# Tuning a nanobody against a Thalassoglobus BON domain protein

The target is a BON domain protein from Thalassoglobus.

Target sequence: MPNAISHETSTSKDLVRRVCRAITELGYPEHSSVKCESDGSTVTLNGKLSSFYLLQIAQAIAMEVPGVRTVVNKIEVCGKSRKSRWY

Starting nanobody, numbered sequentially along the chain: QVQLQESGGGLVQSGGSLRLSCAASRNSSRISPNGWYRQAPGNQRELVASIYGDGLIIYVDSVKGRFTISRDIAENTVYLQMNSLNPEDTAVYYCKGIDQPGITTTLYWGKGTQVTVSS

This is the structural model for those sequences.
Amino acid sequence: MPNAISHETSTSKDLVRRVCRAITELGYPEHSSVKCESDGSTVTLNGKLSSFYLLQIAQAIAMEVPGVRTVVNKIEVCGKSRKSRWY
Amino acid sequence: QVQLQESGGGLVQSGGSLRLSCAASRNSSRISPNGWYRQAPGNQRELVASIYGDGLIIYVDSVKGRFTISRDIAENTVYLQMNSLNPEDTAVYYCKGIDQPGITTTLYWGKGTQVTVSS
């Protein structure tokens, strides 16, 4: 007799929600513009950010979410000043 | 099959120092060690420090001024110098490495090294 005691695991939509939440919970306002998609354990990031620093943070956070093995980073960096650093 | 190998963990008294190192194995020369994360029991894994190819370095606030990340590109090795350790730094420290063909980044983790700071 088969036992039907099983619990559904996370779906791609659930993984996307968790990734996007993790990225935005860091509190960088620009990260709210990052869009996430998933296919299995691969997450694709889209959007526009003003710096490579913000892009790298979003990628690093996505890689920390349970269930993510690979990140495809399609985020564009726009408007960054590469020469002006006051501090 | 271990692609990243950490070393340098151990037991140290509060106020002490440790230096962690992480190298990619020769079979994994495409993997670039670039960071350290840590996980204390009952907590989620957290970023400690990352170093990027353009020289950008990021630290979590709780370690700024005490920890220094550095990289030996020729040896494909990343280091974490940890000074002024306190018991809250007790955790398993994981090396993070990345393999980045094009726009795709795949994350690899080391097995971790225990750091224990006694009072």
């Amino acid at each position: 007799m088969p036992n039907a005691i099983s619990h559904e695991t996370s779906t791609s939509k659930d993984l996307v929600r968790r990734v996007c939440r993790a990225i935005t919970e860091l509190g960088y306002p620009e990260h709210s513009s990052v869009k996430c998609e998933s296919d299995g354990s691969t997450v694709t990031l889209n959007g526009k950010l003003s710096s490579f620093y913000l892009l790298q943070i979003a990628q690093a956070i996505a890689m920390e979410v349970p269930g993510v093995r690979t990140v495809v980073n399609k985020i564009e960096v726009c408007g960054k000043s590469r020469k002006s650093r006051w501090y | 099959q271990v692609q990243l190998q950490e070393s340098g963990g151990g037991l140290v008294q509060s106020g002490g120092s440790l230096r962690l190192s992480c190298a990619a194995s020769r079979n994994s020369s495409r993997i670039s060690p670039n960071g350290w994360y840590r996980q204390a029991p009952g907590n989620q894994r957290e970023l400690v420090a990352s170093i990027y190819g353009d020289g950008l370095i990021i630290y979590v606030d709780s370690v700024k001024g005490r920890f220094t990340i550095s990289r030996d590109i020729a040896e494909n090795t990343v280091y974490l110098q940890m000074n002024s350790l306190n018991p809250e730094d007790t955790a398993v420290y994981y090396c993070k490495g990345i393999d980045q063909p094009g726009i795709t980044t795949t994350l690899y983790w080391g097995k971790g090294t225990q750091v224990t700071v006694s009072s």

All structures and binding effects described here are computed predictions, not measurements.

## Trial 1: T106E

Q: Would you guess that T106E pushes the binder's affinity up or down?

A: Down, by prediction. The substitution puts a negative charge in the binder's CDR3 loop. Neither version is placed reliably on the target, so contacts cannot explain the drop. The starting design remains the parent, the best design so far.

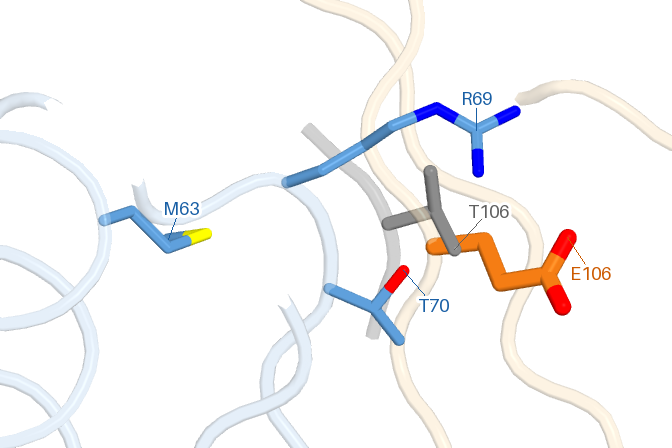
T106E with target Met63, Arg69 and Thr70, showing the old side chain in gray, the new in orange and target residues in blue. The close-ups each come from a single predicted structure, whose polar contacts are dashed; a bond that most other predictions lack is treated as absent in the text.

## Trial 2: D99E+T104I+T105G

Q: True or false: D99E+T104I+T105G would boost affinity.

A: False; predicted affinity falls. In CDR3, an acidic side chain lengthens, one threonine turns hydrophobic and another loses its side chain. With no dependable binding geometry, the cause stays open. The parent is kept.

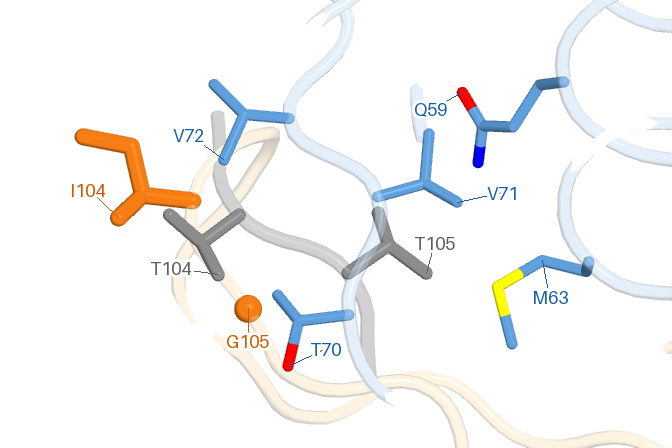
T105G and T104I with target Gln59, Met63, Thr70, Val71 and Val72.

## Trial 3: L56R

Q: Is L56R expected to increase affinity?

A: No; little change is expected. Trading a hydrophobic CDR2 leucine for a positively charged arginine leaves the binder's placement uncertain, and the substitution is set aside.

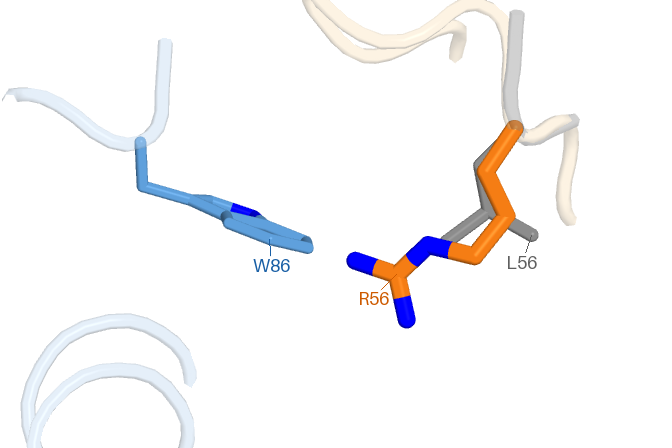
L56R with target Trp86, the old binder overlaid on the new pose.

## Trial 4: Y52M

Q: How does Y52M alter the way the binder recognises the target?

A: Predicted recognition is essentially unchanged. Flexible methionine replaces an aromatic ring and its hydroxyl in CDR2, but neither version settles into a clear complex. The parent stays.

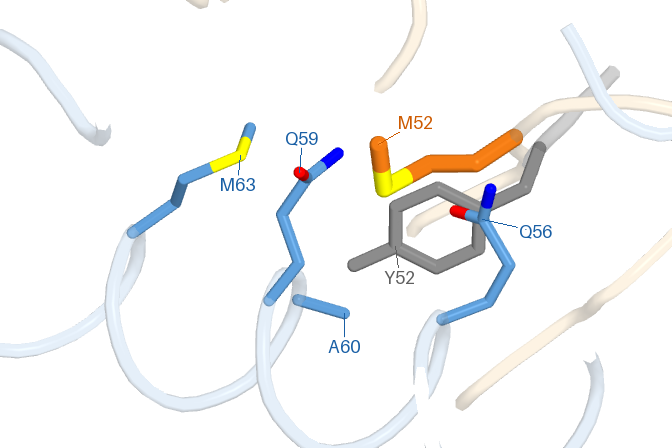
Y52M with target Gln56, Gln59, Ala60 and Met63, the old binder overlaid on the new pose.

## Trial 5: Y52L+L56Y+T104K

Q: What do you think: does Y52L+L56Y+T104K move affinity up or down?

A: Down, in the model. Tyrosine and leucine swap places in CDR2 while CDR3 gains a positive charge. There are no trustworthy contacts to explain the loss, and all three substitutions are dropped.

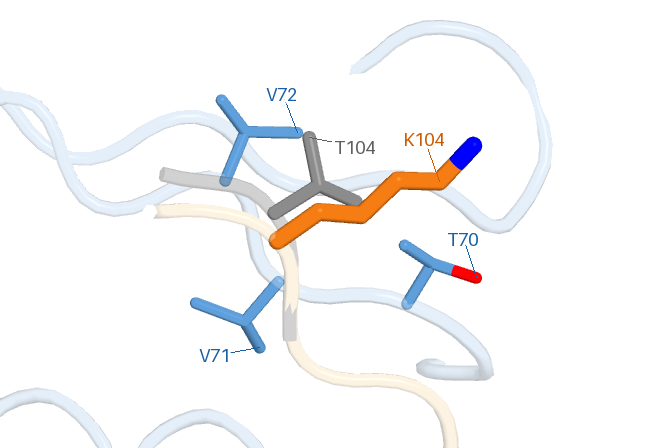
T104K with target Thr70, Val71 and Val72.

## Trial 6: L107A

Q: True or false: L107A would strengthen binding.

A: True, predicted affinity goes up. The binder now takes a well-defined position, with the backbone of CDR3 Ala107 hydrogen-bonded to the backbone of target Arg69. That bond needs no particular side chain, so the smaller residue may simply help the loop settle in this design. This variant becomes the parent.

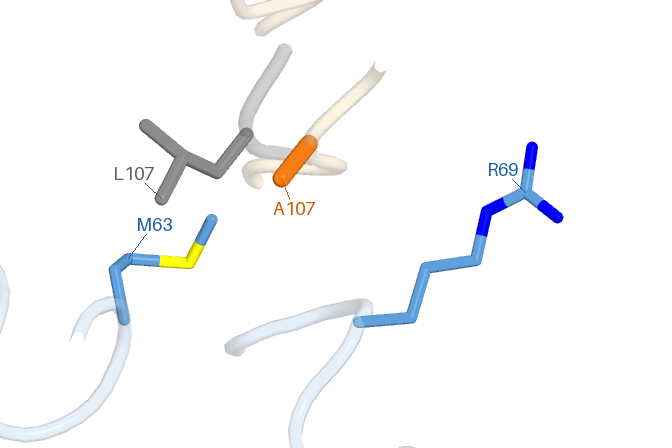
L107A with target Met63 and Arg69.

## Trial 7: T106W

Q: Should we expect T106W to raise affinity?

A: No; a large decrease is expected. The parent's Thr106 rests against target Arg69 and hydrogen-bonds to target Thr70. With tryptophan, the model can no longer place the binder reliably. Glutamate also fared worse here, suggesting that this spot suits a small, neutral, polar side chain. Thr106 stays.

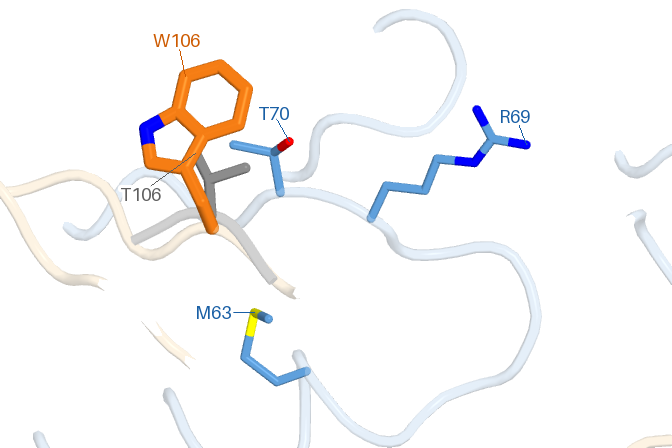
T106W with target Met63, Arg69 and Thr70.

## Trial 8: T105H

Q: What does T105H do to recognition of the target?

A: Predicted recognition worsens sharply. In CDR3, Thr105 lies against target Met63 and shares a backbone hydrogen bond with target Val71. Histidine leaves the complex ill defined, perhaps because its polar ring is a poor partner for the greasy methionine. The parent is unchanged.

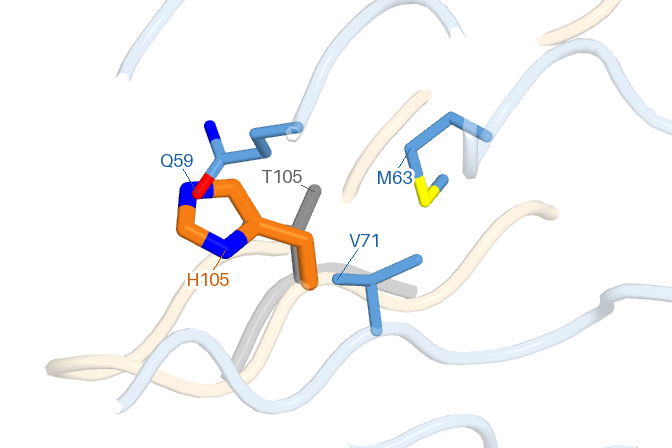
T105H with target Gln59, Met63 and Val71.

## Trial 9: Y108D

Q: Which way would you say Y108D pushes affinity?

A: Down, the prediction says. Tyr108, at the end of CDR3, only grazes target Arg69, yet with aspartate the binder's position becomes uncertain. So slight a contact does not explain the loss, and an acid near an arginine is no guarantee of a salt bridge. Tyr108 is retained.

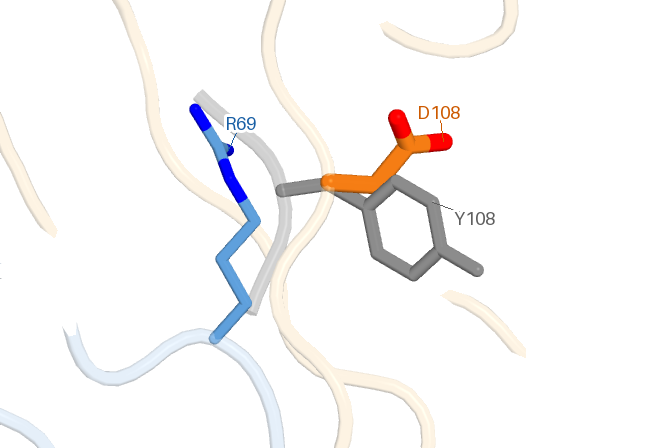
Y108D with target Arg69.

## Trial 10: D54F

Q: True or false: D54F would boost affinity.

A: True, predicted affinity rises greatly. In CDR2, Asp54 makes a hydrogen bond to target Gln56. Phenylalanine gives that up and nestles against Tyr53, Gln56, Ile57 and Ala60 on a target helix. This largely hydrophobic patch probably suits a ring better than a charge, which is costly to take out of water.

Elsewhere, binder Tyr52 and Lys96 gain hydrogen bonds to the backbones of target Ala60 and Met63, respectively. D54F joins L107A in the parent.

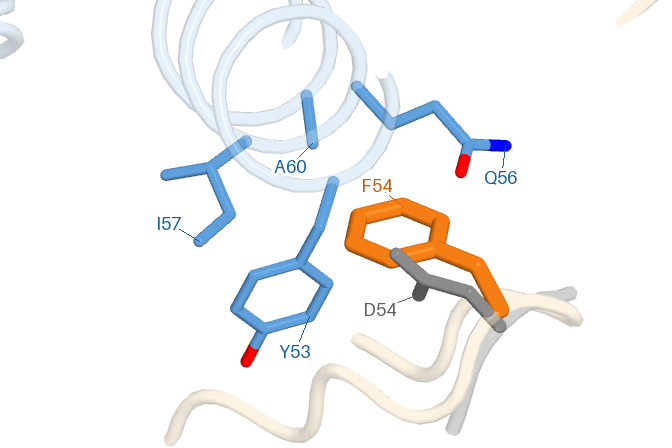
D54F with target Tyr53, Gln56, Ile57 and Ala60, the old binder overlaid on the new pose.

## Trial 11: L56F+I98L+T105W

Q: Is L56F+I98L+T105W expected to increase affinity?

A: Yes, an increase is expected. Where CDR2 Leu56 only brushes target Ala60, phenylalanine reaches the target's hydrophobic Leu26, Ile57, Ala60 and Ile61. In CDR3, Trp105 loses threonine's hydrogen bond to target Gln59 but spreads across Gln59, Ala60 and Met63, keeping the backbone bond to Val71. Binder residue 98 just skims target Met63 in either form.

The backbone of binder Ile103 gains a hydrogen bond to target Gln59, while binder Lys96 loses its bond to Met63. Broader packing could explain the gain, but no single substitution can take the credit. All three enter the parent.

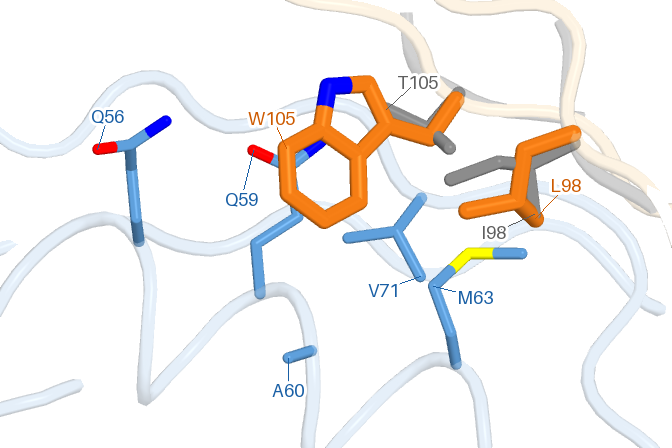
T105W and I98L with target Gln56, Gln59, Ala60, Met63 and Val71.

## Trial 12: F56L+W105T+A107L

Q: How does F56L+W105T+A107L alter recognition?

A: Predicted recognition is about the same. These reversions remove the broad aromatic packing at binder positions 56 and 105, along with Ile103's bond to target Gln59. In possible compensation, Thr105 regains its own bond to Gln59, and Leu107 leans on target Met63 and Arg69 while keeping its backbone bond. Leucine can therefore fit at 107 in this setting. The parent stands.

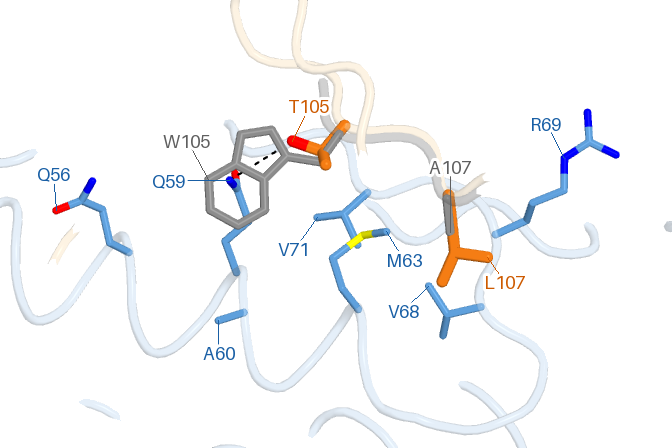
W105T and A107L with target Gln59, Ala60, Met63, Arg69 and Val71.

## Trial 13: Y52F+F54I+I58L

Q: In your view, does Y52F+F54I+I58L send affinity up or down?

A: Far down, by prediction. In CDR2, Phe52 still touches target Ala60 and Glu64 but lacks the hydroxyl that hydrogen-bonds to both. Ile54 meets the same target residues as phenylalanine, and Leu58 sits more snugly against target Ile61 and Glu64.

CDR3 changes too: the bond to target Gln59 passes from Ile103 to Trp105, while Trp105 and Thr106 lose their packing against target Ala60 and Arg69, respectively. The missing hydroxyl is a plausible cause, though it is not isolated. Nothing is carried forward.

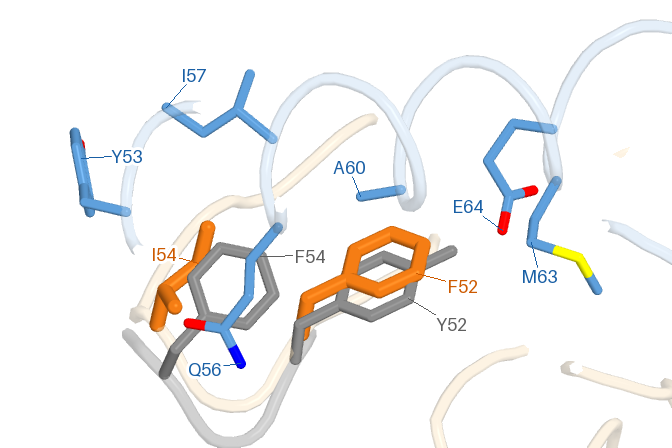
F54I and Y52F with target Tyr53, Gln56, Ile57, Ala60 and Glu64.

## Trial 14: Y52L

Q: True or false: Y52L would improve affinity.

A: False; predicted affinity drops steeply. Binder Tyr52 sits against target Ala60 and hydrogen-bonds to its backbone and to target Glu64. Leucine has neither ring nor hydroxyl, and no convincing complex remains. Methionine may have been harmless earlier because the starting design had no settled interface to lose. Tyr52 stays.

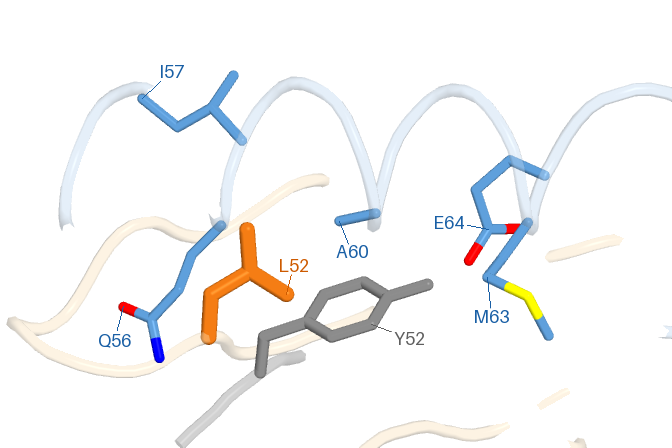
Y52L with target Gln56, Ile57, Ala60, Met63 and Glu64.

## Trial 15: S50F+F54Y+Y108R

Q: Is S50F+F54Y+Y108R expected to raise affinity?

A: No; a large decrease is expected. Binder Ser50 loses the hydroxyl that bonds to target Glu64, position 54 gains one beside a mostly hydrophobic patch, and position 108 brings a positive charge near target Arg69. Any of these could hurt, and the variant's placement is too uncertain to say which. The parent is kept.

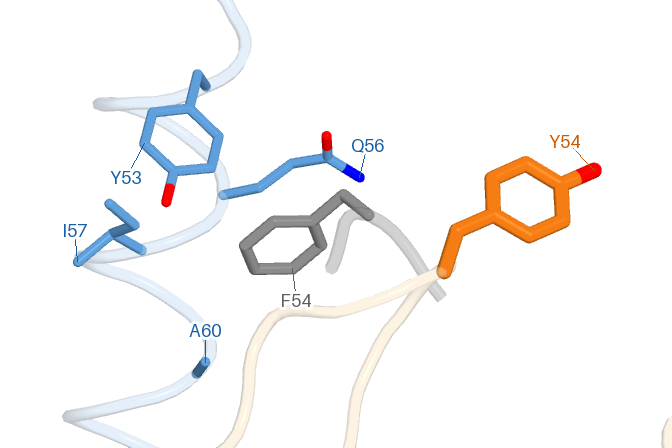
F54Y with target Tyr53, Gln56, Ile57 and Ala60, the variant overlaid on the parent's pose.

## Trial 16: F56L+P101R+W105T

Q: How does F56L+P101R+W105T change recognition?

A: Hardly at all, in the model. CDR3 position 101 makes no lasting target contact as proline or arginine. Leu56 and Thr105 cover less of the target than the aromatics, and binder Ile103 loses its bond to target Gln59. Restored hydrogen bonds, from Thr105 to Gln59 and from binder Lys96 to the target's Met63 backbone, may offset this. The parent remains.

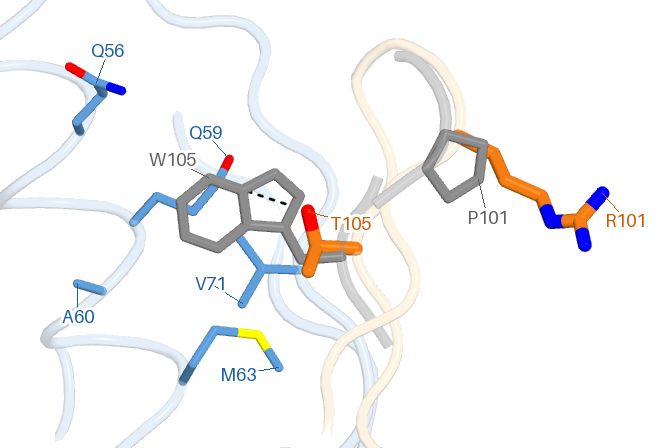
W105T and P101R with target Gln56, Gln59, Ala60, Met63 and Val71.

## Trial 17: F56T

Q: Would you guess that F56T moves affinity up or down?

A: Down, by a large predicted margin. Binder Phe56 covers target Leu26, Ile57, Ala60 and Ile61, and with threonine the binder has no clear position. Since leucine is tolerated in combination with other substitutions, a ring seems optional; threonine is probably too small or too polar. Phe56 is kept.

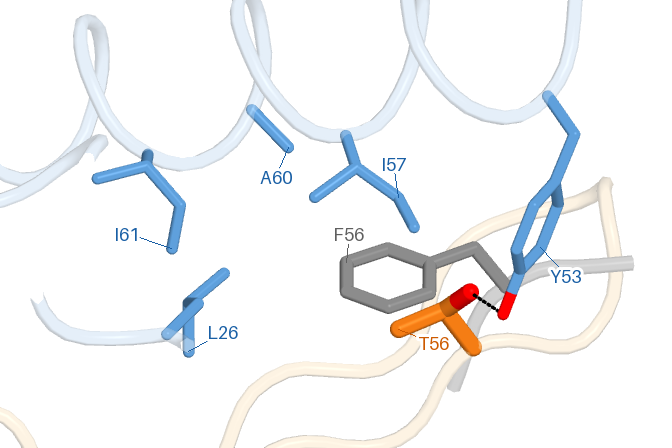
F56T with target Leu26, Tyr53, Ile57, Ala60 and Ile61.

## What this target wants from a binder

The best design comes from trial 11. It carries D54F+L56F+I98L+T105W+L107A and is predicted to bind far better than the start, with a confidently modelled interface.

Final sequence: QVQLQESGGGLVQSGGSLRLSCAASRNSSRISPNGWYRQAPGNQRELVASIYGFGFIIYVDSVKGRFTISRDIAENTVYLQMNSLNPEDTAVYYCKGLDQPGITWTAYWGKGTQVTVSS

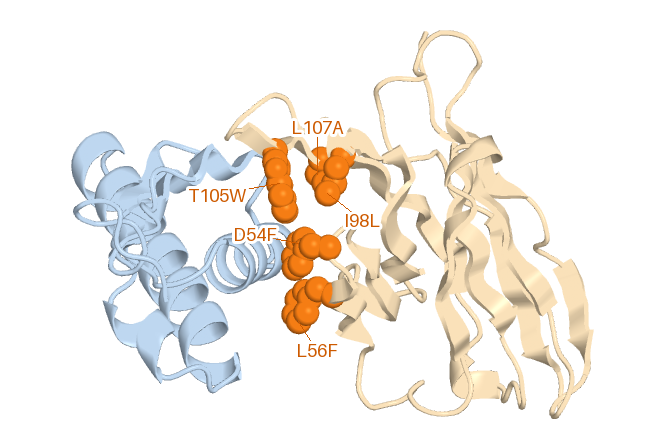
The whole final complex, with the target pale blue, the binder pale orange and side chains that differ from the start as orange spheres.

The predictions favor hydrophobic CDR2 side chains against the target's helical surface around Ile57 and Ala60. Phenylalanine at binder position 54 is the clearest single gain, and position 56 suits phenylalanine or, in some combinations, leucine.

They also favor polar partners for target Glu64, which takes hydrogen bonds from binder Tyr37, Ser50 and Tyr52 and a salt bridge from Lys96, with framework Leu47 alongside.

In CDR3, the favored arrangement pairs the backbones of binder residues 103, 105 and 107 with target Asn73, Val71 and Arg69, like neighbouring strands in a sheet. Position 106 prefers threonine. Depending on the other substitutions, 105 accepts tryptophan or threonine, and 107 alanine or leucine.

The predictions argue against leucine at binder position 52, aspartate at 54, threonine at 56, histidine at 105, tryptophan or glutamate at 106, and aspartate at 108.